Client: The target is plasmid stabilization system protein ParE from Acetobacteraceae: MRLVWAPTAIRHLREAGGFIAQDNPDAADALIARIAETADSLALFPTSGRAAADGRRILSVPRTPFRLVYQLEGGIILILAVWHGARAWPFDPR

The starting nanobody, numbered sequentially along its chain, is: DVQLVESGGGLVHPGGSLRLSCAASGRTASIQMTGWFRQAPGKDREFVAAITRRGGSTYYADSVQGRFTISRDNDKNSVYLQMNSLKPEDTAVYYCAAGLVANVILETDIFDYWGRGTQVTVSS

A model of the two together, with the target as the first chain:
């Protein structure tokens, strides 16, 4: 399957890296790479995230508080968001 | 932060070859994709080629497929564009770009870092 990042998800990834970089730039770089690599794994294992509302799926990024919110659409894996578990969300993506 | 420095541009006759280099320095560990764009005078910047960090997958614009080859050297934090069978239409400023994600949609907004560009001129 083909992996596509929505613009909002790319912005979330940039923000996550920027937040951590204030205190630890090397950790920020490692976090960004881990999130991107976790998303890449969906090309091989597209159903590895748990099912959630409205056809969305959620995959935890190992050893981080971040989650990937994504959908499966016609041979495409669409990454919709990068979610931090401590961050307020307008509604829980489940 | 990340700095990208292009080199290898120049003047060449039609049918000739050039090899562009893009050296990355700084906080490069988060870069997942590196590529080349070009901009001819009076035209929009257009995608040329890209290579992923993981797996080394390559992507090419239709206009350069079979003539250009992108490659990477992880030890030198460098990406190369071998340009063969050059045409006057390949005349442009070539920019190196690097992004935090390996995306199949290769538009400018997925790339976070840009070099200053190197001129390639194909003329008799």
């Amino acid at each position: 399957m083909r992996l596509v990042w929505a613009p909002t998800a790319i912005r979330h990834l940039r923000e996550a890296g920027g937040f951590i970089a204030q205190d630890n730039p090397d950790a920020a770089d490692a976090l960004i790479a881990r999130i991107a690599e976790t998303a890449d794994s969906l090309a091989l294992f597209p159903t590895s995230g748990r099912a959630a509302a409205d056809g969305r799926r959620i995959l935890s990024v190992p050893r981080t508080p971040f989650r990937l919110v994504y959908q499966l659409e016609g041979g495409i894996i669409l990454i919709l968001a990068v979610w931090h578990g401590a961050r307020a969300w307008p509604f829980d993506p489940r | 932060d990340v700095q990208l420095v292009e080199s290898g541009g120049g003047l060449v006759h039609p049918g000739g070859s050039l090899r562009l280099s893009c050296a990355a320095s700084g906080r490069t560990a988060s870069i997942q994709m590196t590529g080349w764009f070009r901009q001819a005078p009076g035209k929009d910047r257009e995608f040329v080629a890209a290579i992923t960090r993981r797996g080394g997958s390559t992507y090419y614009a239709d206009s350069v497929q079979g003539r250009f080859t992108i490659s990477r050297d992880n030890d030198k934090n460098s990406v190369y564009l071998q340009m063969n069978s050059l045409k006057p239409e390949d005349t442009a400023v070539y920019y190196c770009a690097a992004g935090l994600v390996a995306n199949v949609i290769l538009e400018t907004d997925i790339f976070d870092y840009w070099g200053r560009g190197t001129q390639v001129t194909v003329s008799s």

Consultant: All structures here are modeled, so every effect on binding is a prediction rather than a measurement.

Client: What does I110V do in the nanobody's CDR3?

Consultant: The prediction is essentially unchanged, so the starting design remains the template, the best design so far. Valine is a methylene smaller than isoleucine but still rests against the target's I10. Binder R27 loses its hydrogen bond to the backbone of target P25, at no evident cost.

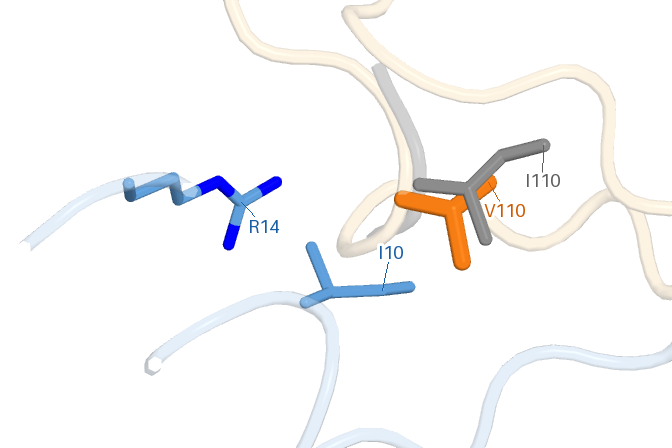
I110V near target I10 and R14, with the old side chain gray, the new one orange and target residues blue. These views use one predicted model apiece and draw its polar contacts as dashes; a bond that most other predictions lack is treated as absent in the text.

Client: And Q32M, in CDR1?

Consultant: It comes out ahead in the prediction and becomes the template. Glutamine touches target A36, while methionine lies across both A33 and A36. A flexible, nonpolar chain probably suits these helical alanines better than an amide does. The gain comes despite binder R54 losing its salt bridge to target D40.

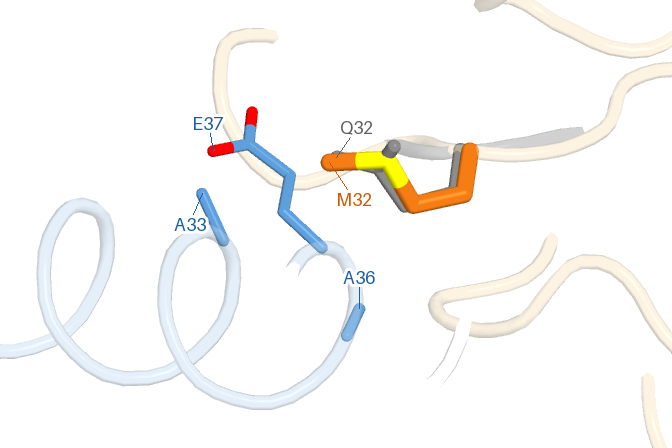
Q32M beside target A33, A36 and E37.

Client: How about N103T in CDR3?

Consultant: The calculation disfavors it. Both residues contact target W5 and hydrogen-bond to its backbone, but threonine gives up asparagine's contact with target V4. That is a small difference, and it may not explain the result.

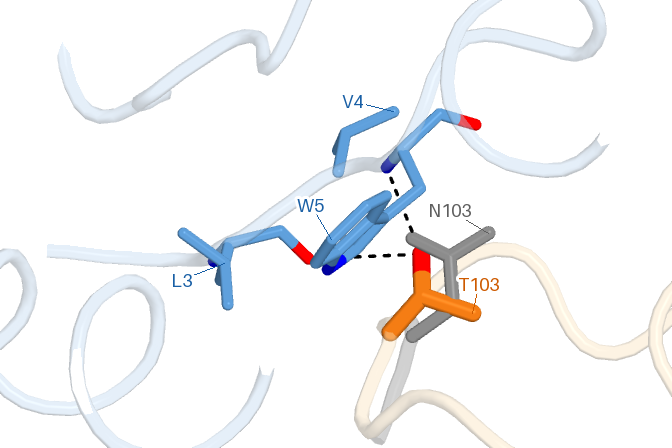
N103T alongside target L3, V4 and W5.

Client: What about its neighbor, with A102L?

Consultant: That falls far behind in the prediction, and no reliable binding arrangement emerges. The alanine only grazes target L3, W5 and D40. I infer that the space there is tight and cannot take leucine's bulk.

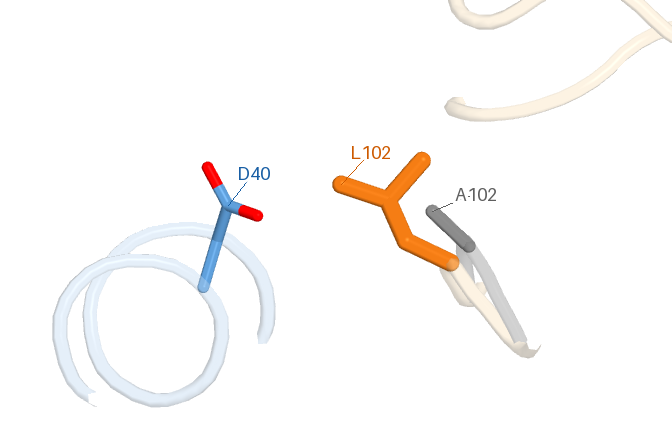
A102L near target D40.

Client: Does L100I, also in CDR3, make a difference?

Consultant: It is favored by the calculation and joins the template. Leucine contacts target I32, whereas isoleucine reaches L13 as well, so branching nearer the backbone seems to fit this hydrophobic patch. CDR1 changes too: the backbones of binder A29 and S30, and the S30 hydroxyl, now hydrogen-bond to target D29, while binder R27 loses its salt bridge to that aspartate.

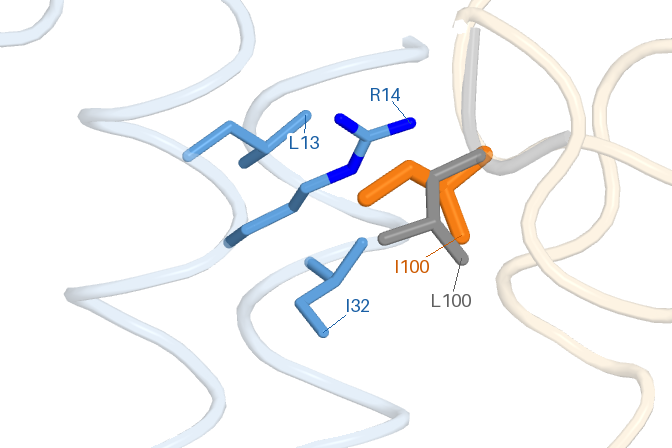
L100I among target L13, R14 and I32.

Client: What happens with T28V in CDR1?

Consultant: This candidate comes out behind. Threonine merely brushes target D29, and valine has no lasting contact with the target. The backbone hydrogen bonds from binder A29 and S30 to D29 also disappear, suggesting that the threonine hydroxyl helps shape the loop.

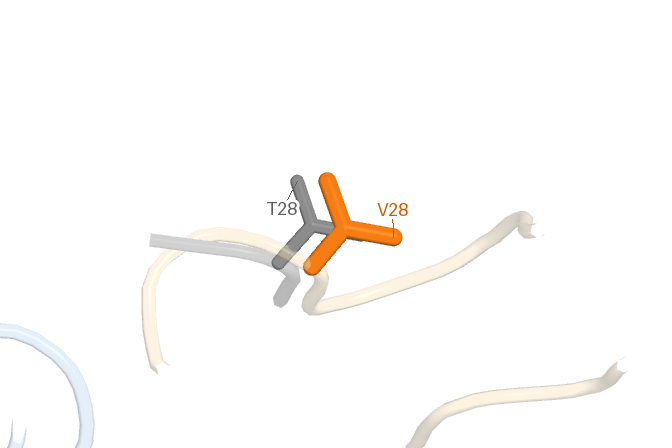
T28V, with no target residue near enough to be drawn.

Client: Suppose we combine S30G in CDR1 with D109Y in CDR3?

Consultant: The pair is strongly disfavored, and the model finds no convincing complex. In the template, binder S30 hydrogen-bonds to target D29 and sits against I32, while the backbone of binder D109 bonds to target R14. Glycine removes a hydroxyl and adds flexibility, and tyrosine trades a charge for a bulky ring. Either could be responsible.

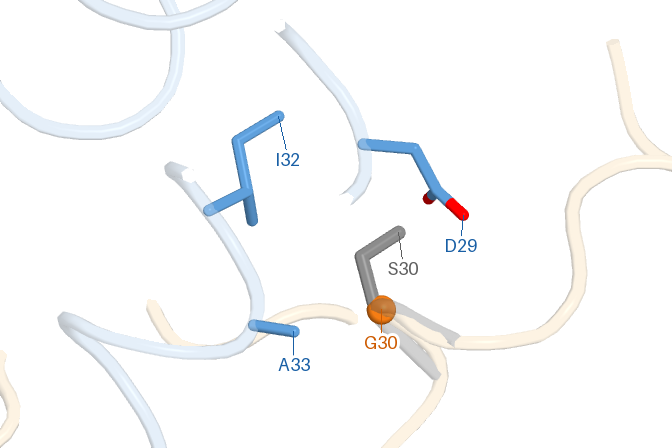
S30G, laid onto the template's pose, near target D29, I32 and A33.

Client: What of Y59W in CDR2?

Consultant: The prediction puts it behind the template. Neither ring keeps a stable contact with the target. Binder R54 gains contact with target E37, but binder V104 loses its backbone hydrogen bond to the backbone of target L3. The larger ring may disturb CDR3 indirectly.

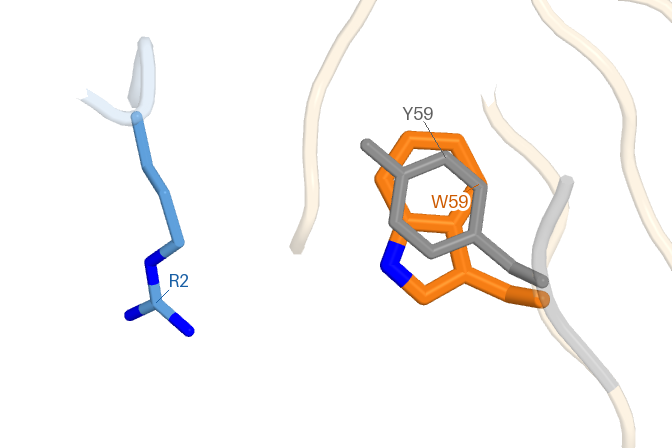
Y59W near target R2.

Client: And S30K/Y59H?

Consultant: It comes out level, so the template stays. Lysine still contacts target D29 and I32, exchanging serine's hydrogen bonds for a salt bridge to D29. Binder R27 also pairs with that aspartate, while binder A29 loses its backbone bond to it. Histidine, like tyrosine, has no persistent target contact. Charge pairing may offset the lost bonds, though neither replacement is isolated.

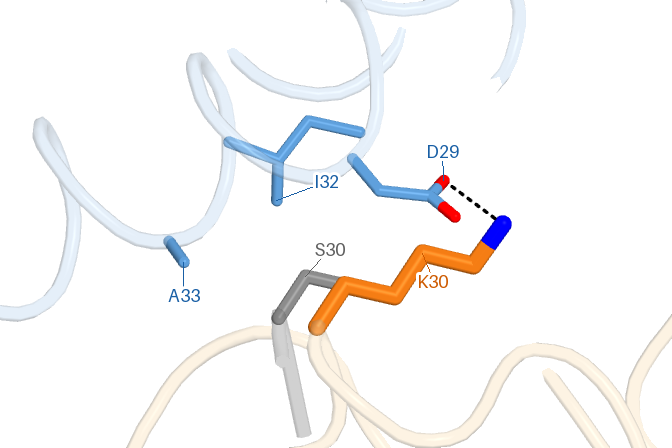
S30K beside target D29, I32 and A33.

Client: How does N103D fare?

Consultant: It is disfavored by the calculation. Aspartate keeps the contact and backbone hydrogen bond with target W5, and adds a V4 contact that asparagine lacks in this template. The contacts therefore don't explain the loss. One possibility is the cost of stripping water from a charge that has no positive partner.

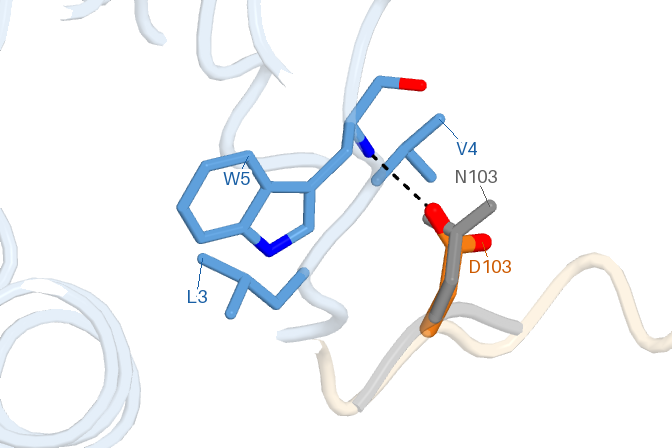
N103D alongside target L3, V4 and W5.

Client: What about D112L, toward the end of CDR3?

Consultant: Leucine comes out behind. It leans on target R14 but cannot reproduce aspartate's salt bridge, which probably matters. Meanwhile, binder A29 and S30 lose their hydrogen bonds to target D29, although binder R27 gains a salt bridge there and a bond to the backbone of target P25.

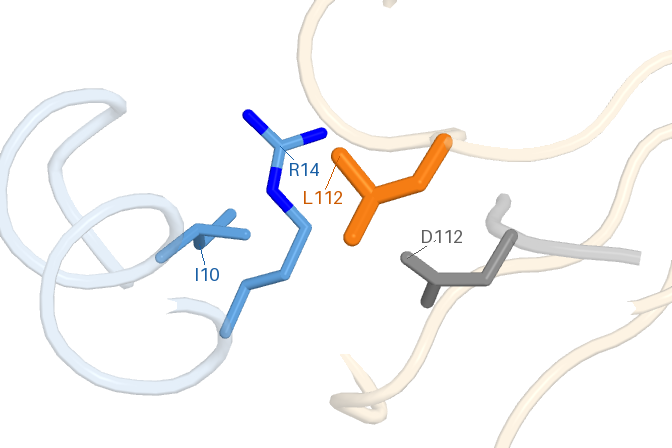
D112L near target I10 and R14.

Client: What does G55F do in CDR2?

Consultant: The calculation strongly favors it, and it enters the template. Glycine makes no sustained contact, whereas phenylalanine settles against target D40 and L44. The ring extends the interface along the helix, and covering the hydrophobic leucine is a likely source of the gain.

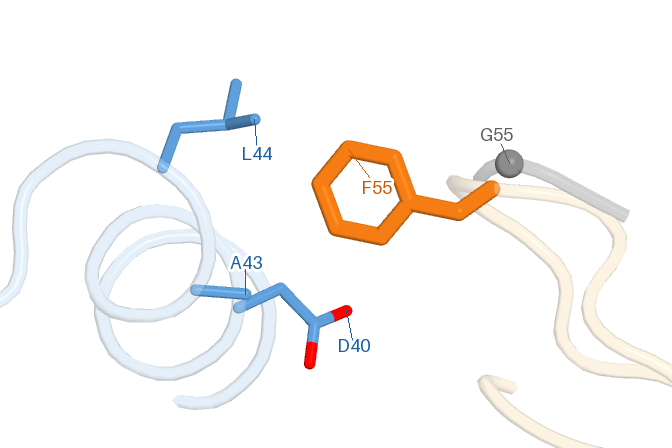
G55F beside target D40, A43 and L44.

Client: How does S30N compare with that template?

Consultant: It comes out far behind. Serine hydrogen-bonds to target D29 through both backbone and hydroxyl, and nestles against D29, I32 and A33. Asparagine retains only the I32 contact. Binder A29 loses its bond to D29 too, and binder R27 trades close packing on D29 for a salt bridge. The amide apparently neither fits like serine nor offers lysine's compensating charge.

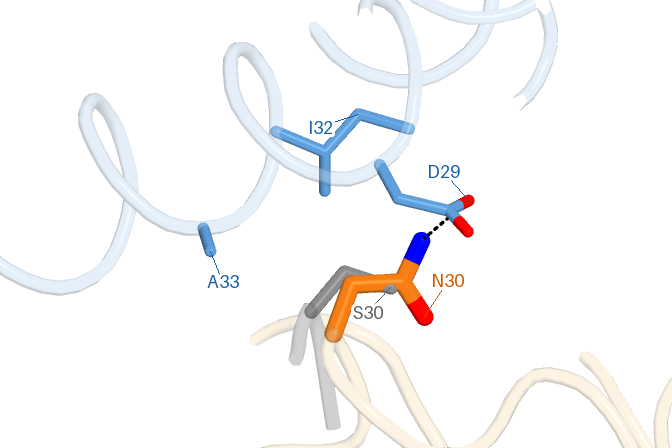
S30N near target D29, I32 and A33.

Client: And S30L/V101Y, spanning CDR1 and CDR3?

Consultant: They are heavily disfavored, leaving no dependable model of the complex. Leucine has no hydroxyl to offer target D29, and tyrosine puts a large ring where valine fits against target W5 and I10. Lost bonding and crowding are both plausible, but the pair doesn't separate them.

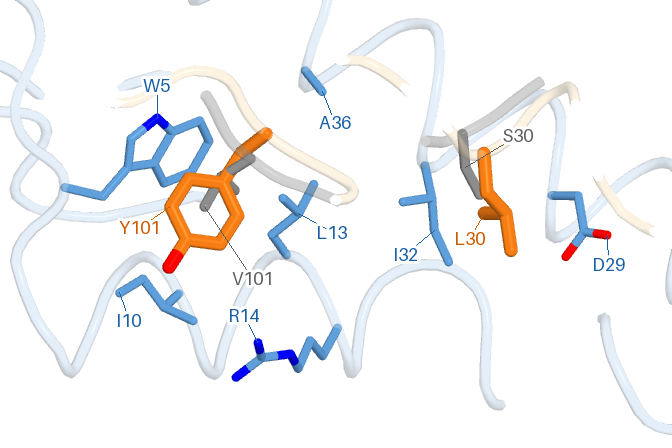
V101Y and S30L amid target W5, I10, L13, R14, D29, I32 and A36.

Client: What happens with R54K in CDR2?

Consultant: The calculation has no real preference, so arginine stays. It hydrogen-bonds to the backbone of target E37, while lysine rests on target D40 instead. Either long, positive side chain seems acceptable beside this acidic stretch.

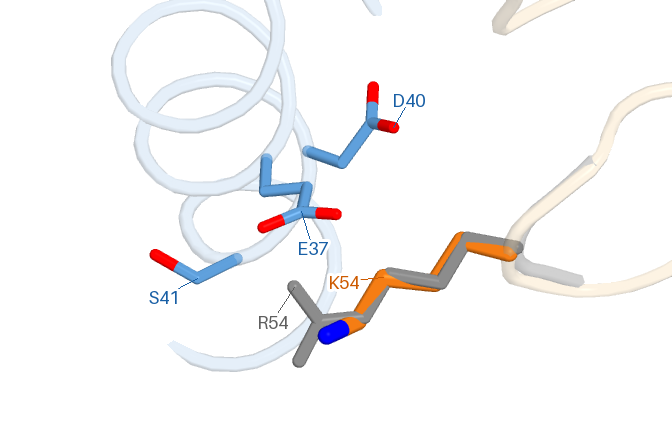
R54K near target E37, D40 and S41.

Client: What about M32R/V101A?

Consultant: That combination is disfavored. Arginine forms a salt bridge with target E37 and keeps A36, but loses methionine's contact with A33. Alanine still touches target W5 but no longer reaches I10, and binder S30 stops packing against target D29. Reduced nonpolar contact may outweigh the new charge pair, though neither replacement can be singled out.

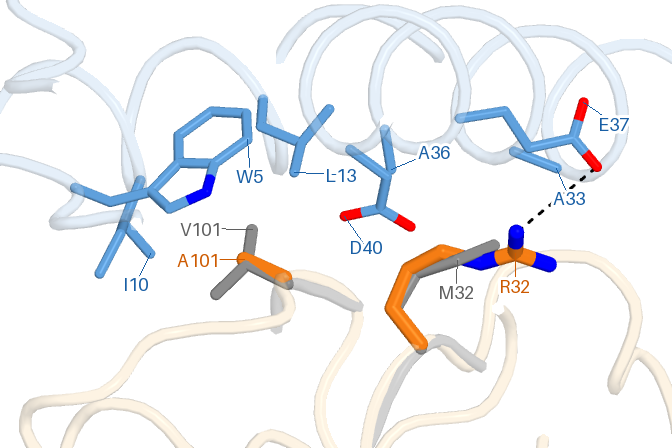
M32R and V101A among target W5, I10, L13, A33, A36, E37 and D40.

Client: And M32W alone?

Consultant: Tryptophan comes out behind methionine. It covers the same target residues, A33, A36 and E37, and adds a hydrogen bond to D40. However, binder A29 and S30 lose their hydrogen bonds to target D29, even as binder R27 gains a salt bridge to it. The rigid ring may push CDR1 out of position.

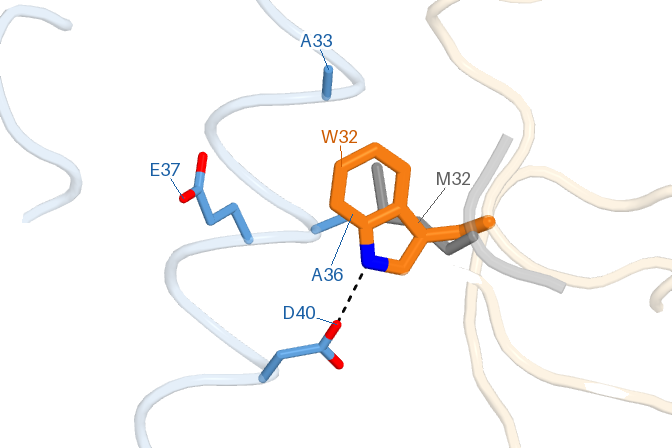
M32W beside target A33, A36, E37 and D40.

Client: How do the replacements N103T/I110V behave together?

Consultant: They come out ahead, and both are carried into the template. Threonine preserves the contact and backbone hydrogen bond with target W5, and valine preserves the contact with target I10, so the contacts don't explain the gain. On earlier templates, N103T alone is disfavored and I110V is neutral. The benefit may depend on their pairing or on the replacements adopted since.

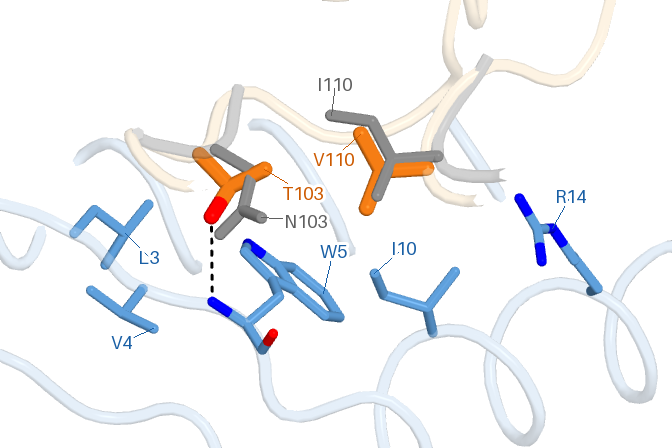
N103T and I110V near target L3, V4, W5, I10 and R14.

Client: What about V101I/T103D?

Consultant: The prediction places this candidate far behind. Isoleucine contacts target W5 and I10 just as valine does. Aspartate keeps threonine's interactions with W5 and adds V4, while binder I100 loses contact with target R14. An unpaired charge at 103 would fit the earlier N103D result, but isoleucine's extra bulk could also contribute.

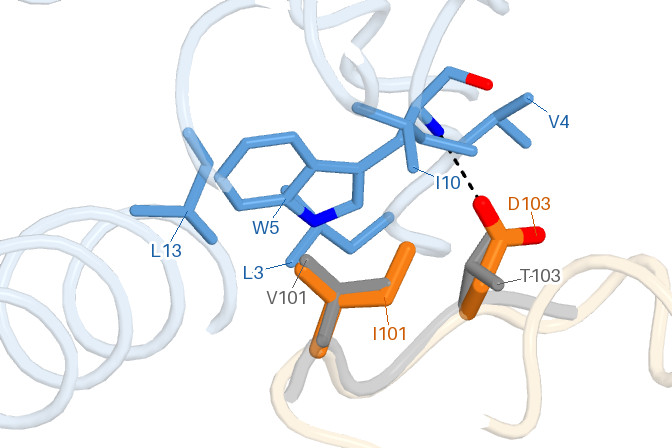
T103D and V101I near target L3, V4, W5, I10 and L13.

Client: Which design is best overall?

Consultant: The one carrying Q32M/G55F/L100I/N103T/I110V. It comes out far ahead of the start in the prediction, with a confidently modeled interface. Its sequence is: DVQLVESGGGLVHPGGSLRLSCAASGRTASIMMTGWFRQAPGKDREFVAAITRRFGSTYYADSVQGRFTISRDNDKNSVYLQMNSLKPEDTAVYYCAAGIVATVILETDVFDYWGRGTQVTVSS

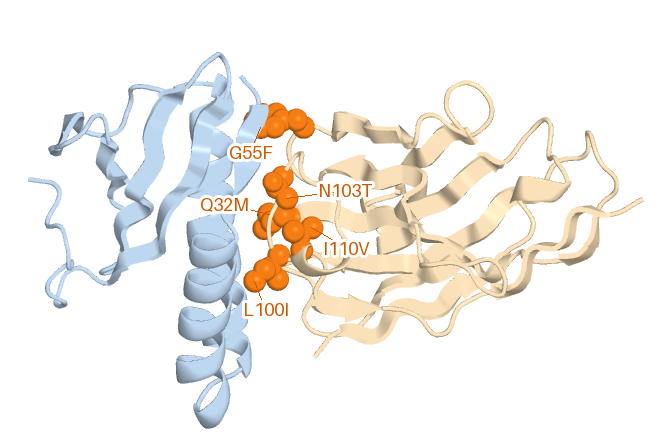
The whole final complex, with the target pale blue, the binder pale orange and side chains that differ from the start as orange spheres.

Client: So what does this target want from a binder?

Consultant: The predictions favor well-fitted nonpolar side chains against its helices. That means phenylalanine at binder position 55 over target L44, flexible methionine at 32 across target A33 and A36, and isoleucine at 100 against target L13 and I32. Binder valines at 101 and 110 cover target I10, with V101 also meeting W5.

Along the target's strand, the favored design has a small alanine at 102 and a neutral, polar residue at 103 that bonds to the W5 backbone. Threonine or asparagine can serve there, depending on context. Binder V104 pairs its backbone with target L3, and binder I105 rests on target V4.

Charged target residues call for specific partners. Binder S30 and the neighboring backbone hydrogen-bond to target D29, apparently supported by binder T28, although lysine at 30 is tolerated alongside Y59H. Binder D112 pairs with target R14, and either arginine or lysine suits binder position 54.

The predictions argue against leucine at binder positions 102 and 112, tryptophan at 32 and 59, valine at 28, asparagine at 30 and aspartate at 103. An added hydrogen bond or salt bridge is not enough to make a candidate favored, especially when the CDR1 bonds to target D29 are lost along the way.